Mutating an antibody Fv against a HicB family antitoxin

The surface covered by the binder ran along one face of an acidic helix and across a neighbouring strand and its flanking loops. The target was a HicB family antitoxin from Actinomycetes, and the binder was an antibody Fv. All structures were computed, and every binding verdict was drawn from those models rather than from measurement.

Target sequence: MSKAVGTPRLADRFSYSVSYSTDDGSFVATVAEFPSLSWIAEERRAAEDGLVAVVEEVLLDMEHSGESVPQPFGERVFSGKFNLRLPTSLHRELALRAEREHQSLNTVVVSLLSRRT

Starting Fv: VH: DVQLQESGPSLVKPSQTLSLTCSVTGDSMTSLFSSWIRKFPGNRLEYMGYVLSNGSTFYNPSLKSRISITRDTSKNQYYLDLNSVTTEDTATYYCANGLLAYWGQGTLVTVSA VL: DIVLTQSPATLSVTPGNSVSLSCRASQSVGDNLHWYQQKSHESPRLLIKYVSTRVSGIPSRFRGRGRGTRFRLSINSVETEDFGMYFCQQDISALTTFGGGTKLEIK

Numbering is sequential along each chain, not by an antibody scheme. H: and L: mark the binder's heavy and light chains, and residues without a prefix belong to the target. Each candidate was made from, and compared with, the parent sequence, meaning the best design up to that point.

Candidate 1. For the variant with H:M29→I, H:L32→P and H:G98→R, predicted binding deteriorated. In CDR-H1, isoleucine lost methionine's packing against L60 and H64. Proline, which has no backbone NH, gave up the hydrogen bond to E57 and lay against E56 and E57 instead of A53 and E56. In CDR-H3, arginine reached W39 and made a backbone hydrogen bond to E57, but the set as a whole was dropped.

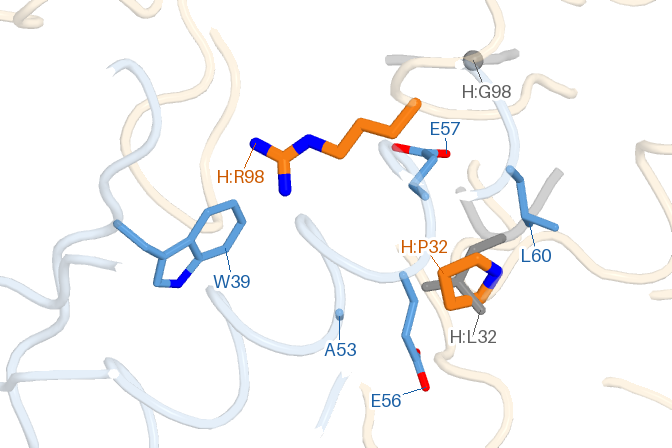
H:L32→P and H:G98→R near W39, A53, E56, E57 and L60, with old side chains gray, new ones orange and target residues blue. Dashes in these pictures mark polar contacts in a single prediction; the text counts only contacts that most of the models share.

Candidate 2. Together, H:S28→M, H:L99→I and L:I92→L greatly weakened predicted binding. In the parent, H:S28 had grazed H64, H:L99 had rested on E57, and L:I92 in CDR-L3 had held I40 through packing and a backbone hydrogen bond. The variant could not be placed reliably on the target, so the responsible mutation remained unknown.

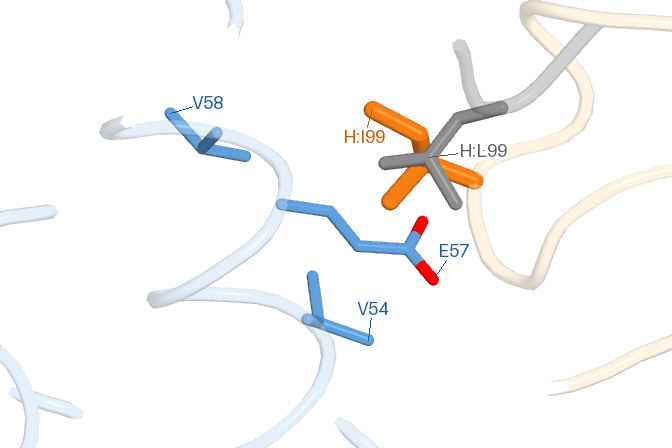
H:L99→I beside V54, E57 and V58.

Candidate 3. The variant with H:S31→G, H:F58→Y and L:D31→T was predicted to bind less avidly than the parent sequence. Glycine lost serine's hydrogen bond to E57, and H:58 in CDR-H2 stayed clear of the target. Threonine in CDR-L1 replaced packing on S36 with a hydrogen bond to its backbone. Elsewhere, L:I92 gained S38, while L:Y50 left S36 and L:A94 left W39. The losses apparently outweighed the gains.

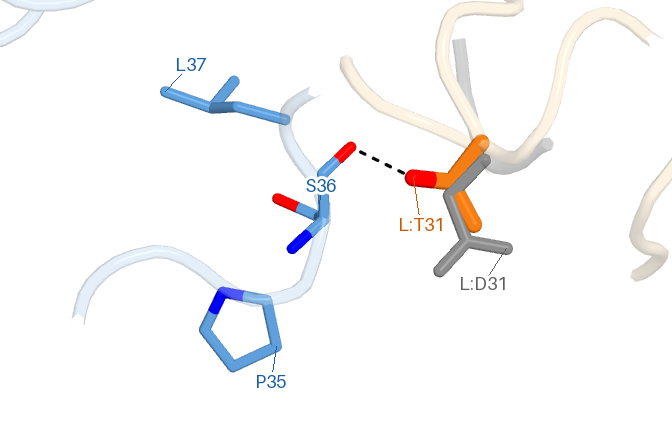
L:D31→T beside P35, S36 and L37.

Candidate 4. As a variant of the parent sequence, H:F33→A was predicted to be a far weaker binder. Phenylalanine had covered A53, V54 and E57 on the helix, with its backbone hydrogen-bonded to E57. Alanine gave no dependable model of the complex, probably because a methyl group could not cover the nonpolar patch beneath the ring.

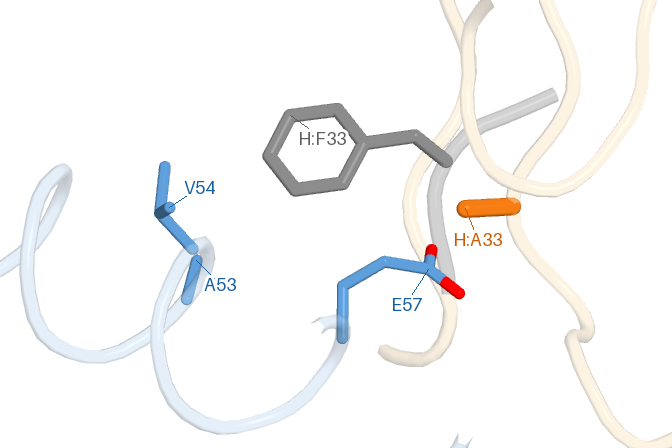
H:F33→A laid onto the parent's pose, with A53, V54 and E57.

Candidate 5. Combining H:M29→I with L:D31→T sharply lowered predicted affinity. The replaced side chains had touched opposite edges of the site, methionine at L60 and H64 and aspartate at S36. No trustworthy binding arrangement emerged, and the pair alone could not show which change mattered.

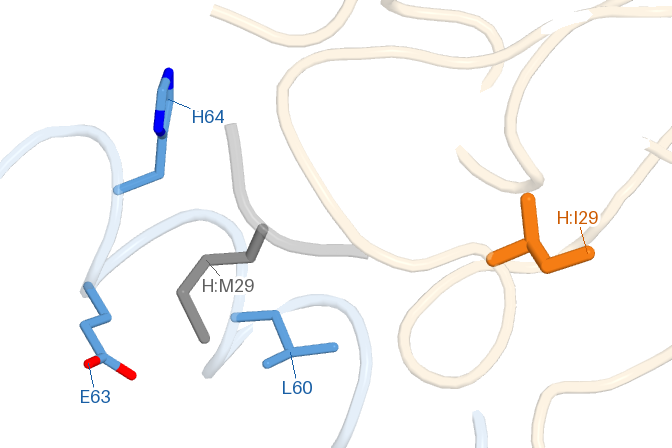
H:M29→I laid onto the parent's pose, with L60, E63 and H64.

Candidate 6. For H:M29→I alone, computed binding deteriorated severely, and the model again failed to settle on the target. This mutation was therefore sufficient for a loss like that of candidate 5. Long, flexible methionine may have reached L60 and H64 where the shorter, β-branched isoleucine could not, as the lost contacts in candidate 1 also suggested.

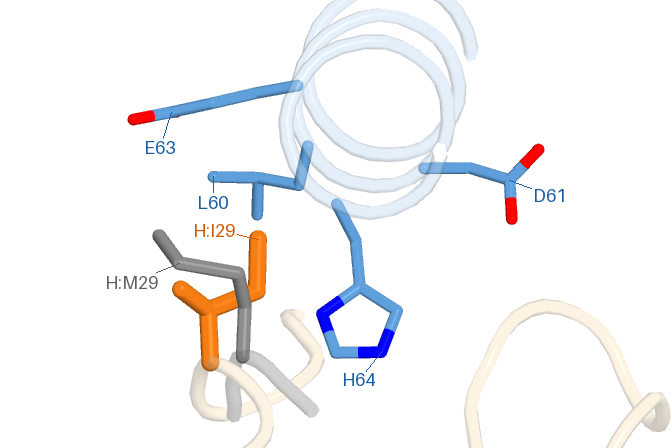
H:M29→I near L60, D61, E63 and H64.

Candidate 7. H:G98→R with L:V55→E weakened predicted binding by a wide margin. The glycine had only brushed E57, and the valine in CDR-L2 had made no lasting target contact. Arginine might seem suited to an acidic helix, but the variant's placement was too uncertain to reveal either residue's role.

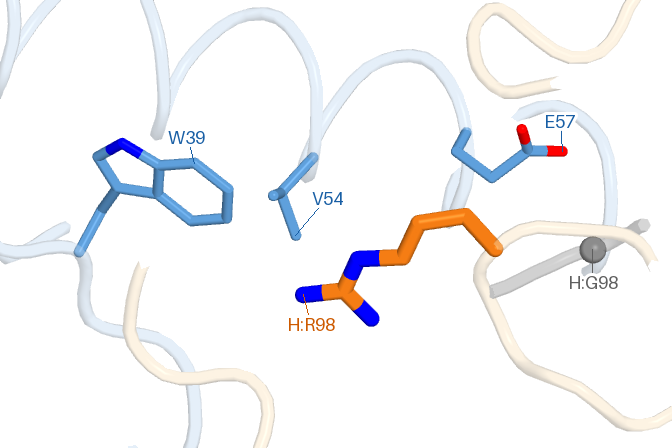
H:G98→R laid onto the parent's pose, with W39, V54 and E57.

Candidate 8. The H:S31→W variant was expected to bind about as well as the parent sequence. Tryptophan traded serine's hydrogen bond to E57 for packing against the same residue, and the H:G98 backbone gained a hydrogen bond to E57. The position evidently had room for bulk without profiting from it, and the parent was retained.

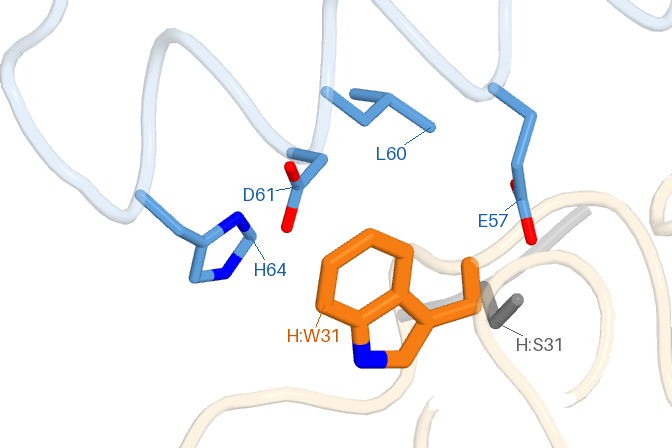
H:S31→W near E57, L60, D61 and H64.

Candidate 9. With H:S31→G, H:L32→P and H:F58→Y, the Fv was predicted to be a stronger binder. Glycine and proline both surrendered hydrogen bonds to E57, but proline lay across A53, E56 and E57. H:F33 now reached W39 as L:A94 left it, and H:Y58 still made no steady contact. Flexible glycine beside rigid proline may have fitted CDR-H1 better to the helix. Each mutation had appeared in an unsuccessful set, so none earned sole credit. All three entered the parent sequence.

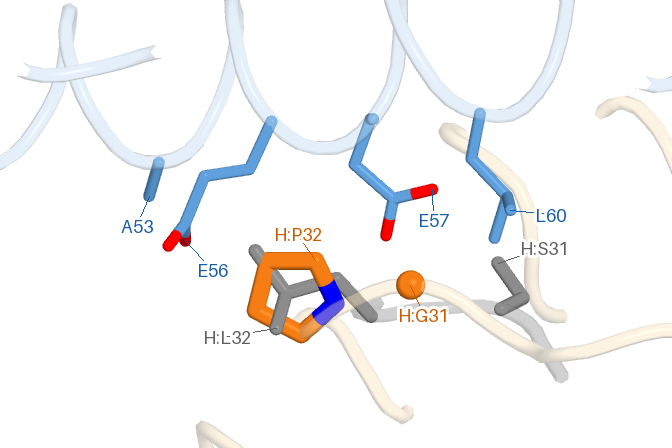
H:L32→P and H:S31→G beside A53, E56, E57 and L60.

Candidate 10. The combination of H:F33→I, H:G98→D and L:D31→S greatly reduced predicted affinity. It removed the ring that spanned W39 and the helix, put a carboxylate where glycine had skimmed E57, and shortened the residue resting on S36. Lost packing and charge repulsion were both plausible causes, but no reliable complex was available to distinguish them.

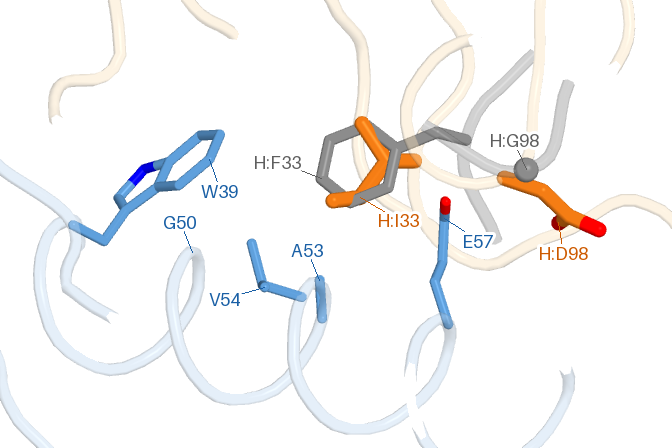
H:F33→I and H:G98→D near W39, G50, A53, V54 and E57.

Candidate 11. For the variant with H:P32→V, H:L99→Y and L:Y50→F, modelled binding deteriorated greatly. Proline had covered A53, E56 and E57, leucine had leaned on E57, and the CDR-L2 tyrosine had lain against L37. Each replacement could in principle pack too, yet together they left the binding position unresolved, with no single cause identifiable.

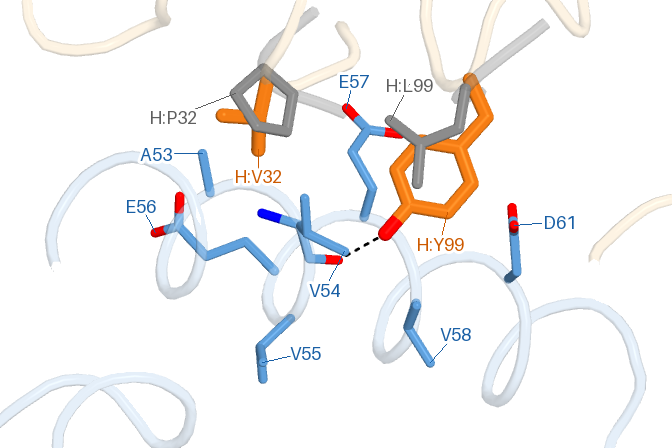
H:P32→V and H:L99→Y along A53, V54, E56, E57, V58 and D61.

Candidate 12. H:F33→I alone greatly weakened predicted binding. Isoleucine kept the packing on A53, V54 and E57 and the backbone hydrogen bond, but fell short of W39. H:P32 also shifted from A53 toward L60, and L:D31 left S36. Taken with the alanine result, this suggested that hydrophobicity was not enough and that the site needed the broad aromatic ring.

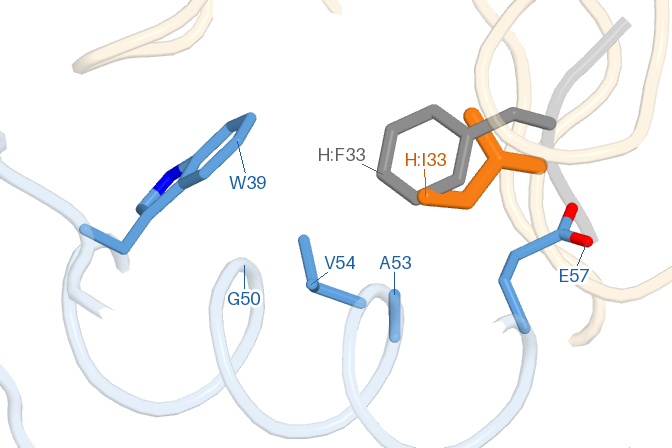
H:F33→I among W39, G50, A53, V54 and E57.

Candidate 13. The variant with L:D31→T and L:D91→S was predicted to bind more avidly than the parent sequence. Threonine touched S36 more lightly than aspartate had, while serine in CDR-L3 grazed S38 as well as W39. In CDR-H2, H:Y50 gained packing and a hydrogen bond with W39, and H:L52 met D49. Meanwhile L:N32 lost its hydrogen bond to the S38 backbone, and L:S93 stopped packing on I40. Removing two negative charges may have helped the Fv settle against this acidic target. Both mutations were carried forward.

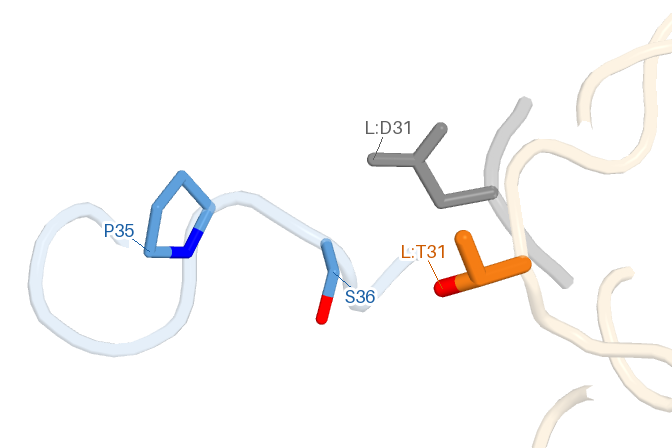
L:D31→T beside P35 and S36.

Candidate 14. As a variant of the parent sequence, L:T96→L was predicted to be a stronger binder. Threonine at this CDR-L3 position had made no steady target contact, whereas leucine packed against W39. The longer, nonpolar side chain probably filled space beside the indole ring. This single mutation joined the parent sequence.

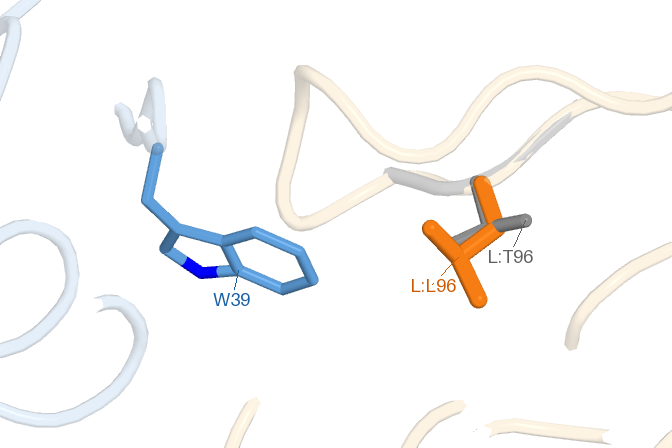
L:T96→L beside W39.

Candidate 15. Pairing H:P32→G with L:I92→A lowered predicted affinity. Glycine restored a backbone hydrogen bond to E57 but lost proline's packing on the helix. Alanine kept the backbone bond to I40 but no longer packed on S38 or I40. H:L99 and L:A94 made new contacts, while H:Y50 released W39 and H:Y58 lost a hydrogen bond it had by then formed with E42. Backbone bonds apparently could not replace side-chain fit.

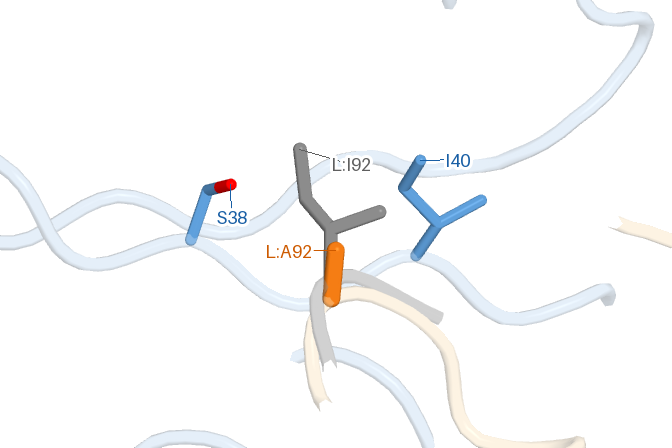
L:I92→A beside S38 and I40.

Candidate 16. For the L:A94→F variant, predicted binding deteriorated severely. Like alanine, phenylalanine packed on W39 and made a backbone hydrogen bond to I40. The differences lay in the heavy chain: H:Y58 gained A46 and D49, but H:Y50 and H:S56 lost their hydrogen bonds to W39 and D49, and H:F33 stopped packing on E57. The larger ring may have crowded the space around W39 and displaced these neighbours.

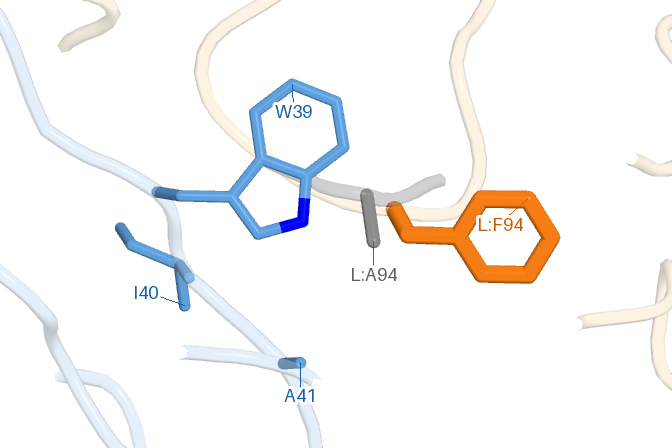
L:A94→F beside W39, I40 and A41.

Candidate 17. The reversions H:G31→S and L:S91→D greatly weakened predicted binding. H:S31 regained its hydrogen bond to E57, and L:D91 brushed only W39. L:S93 packed on I40 again, but H:Y58 lost E42, H:L99 lost E57 and L:N32 lost the S36 backbone. A carboxylate beside W39 may have been costly, consistent with candidate 13, although neither reversion was tested alone.

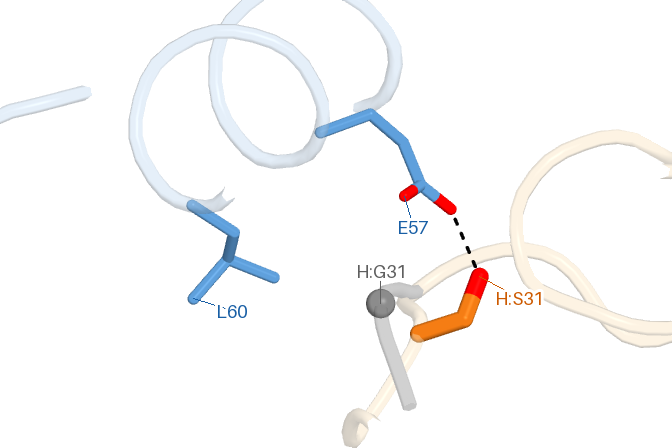
H:G31→S beside E57 and L60.

Candidate 18. The variant with H:S56→R, L:S91→N and L:S93→T was expected to bind far less avidly than the parent sequence. Arginine replaced serine's hydrogen bond and packing at D49 with a salt bridge, and asparagine grazed S38 and W39 as serine had. Threonine packed on I40 instead of hydrogen-bonding to its backbone. H:L99 gained V54, but the hydrogen bonds from H:Y58 to E42, L:N32 to S36 and L:A94 to I40 disappeared. The salt bridge apparently could not offset the disturbed network.

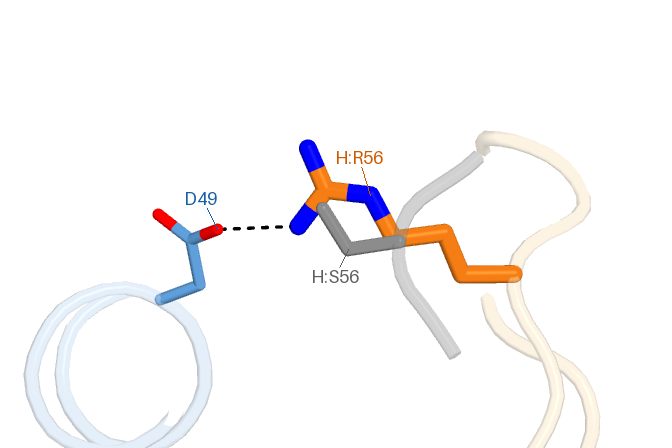
H:S56→R beside D49.

The best design overall was candidate 14, which carried H:S31→G, H:L32→P, H:F58→Y, L:D31→T, L:D91→S and L:T96→L. It was predicted to bind far better than the starting Fv, and its interface was modelled with confidence.

Final Fv: VH: DVQLQESGPSLVKPSQTLSLTCSVTGDSMTGPFSSWIRKFPGNRLEYMGYVLSNGSTYYNPSLKSRISITRDTSKNQYYLDLNSVTTEDTATYYCANGLLAYWGQGTLVTVSA VL: DIVLTQSPATLSVTPGNSVSLSCRASQSVGTNLHWYQQKSHESPRLLIKYVSTRVSGIPSRFRGRGRGTRFRLSINSVETEDFGMYFCQQSISALLTFGGGTKLEIK

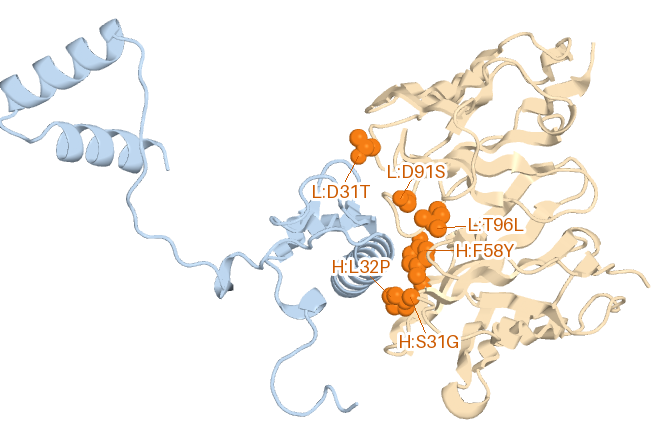
The whole final complex, with the target pale blue, the binder pale orange and side chains that differ from the start as orange spheres.

The predictions favored a binder that enclosed W39 while covering the helix at A53, V54 and E57. That meant an aromatic ring at H:33, leucine at L:96 and a small residue at L:94, with H:Y50 and H:L99 completing the enclosure. Along the helix, the best model used glycine and proline at H:31 and H:32. Methionine was preferred to isoleucine at H:29 in the starting design, although it made no steady contact in the final one.

On the strand, the favored arrangement had L:I92 packing on S38 and I40, while L:I92, L:S93 and L:A94 hydrogen-bonded to the I40 backbone. Polar groups met the rim: H:S56 at D49, H:Y58 at E42, L:N32 at S36 and the framework residue L:K49 in a salt bridge with D61. These rim contacts were not tested individually.

The clearest changes to avoid were a smaller, nonaromatic side chain at H:33, isoleucine at H:29 and a bulky ring at L:94. Combined mutations also argued, less firmly, against aspartate at L:91, and no set that added arginine improved predicted binding. Overall, the models favored close packing around W39 and the helix over an extra hydrogen bond or salt bridge.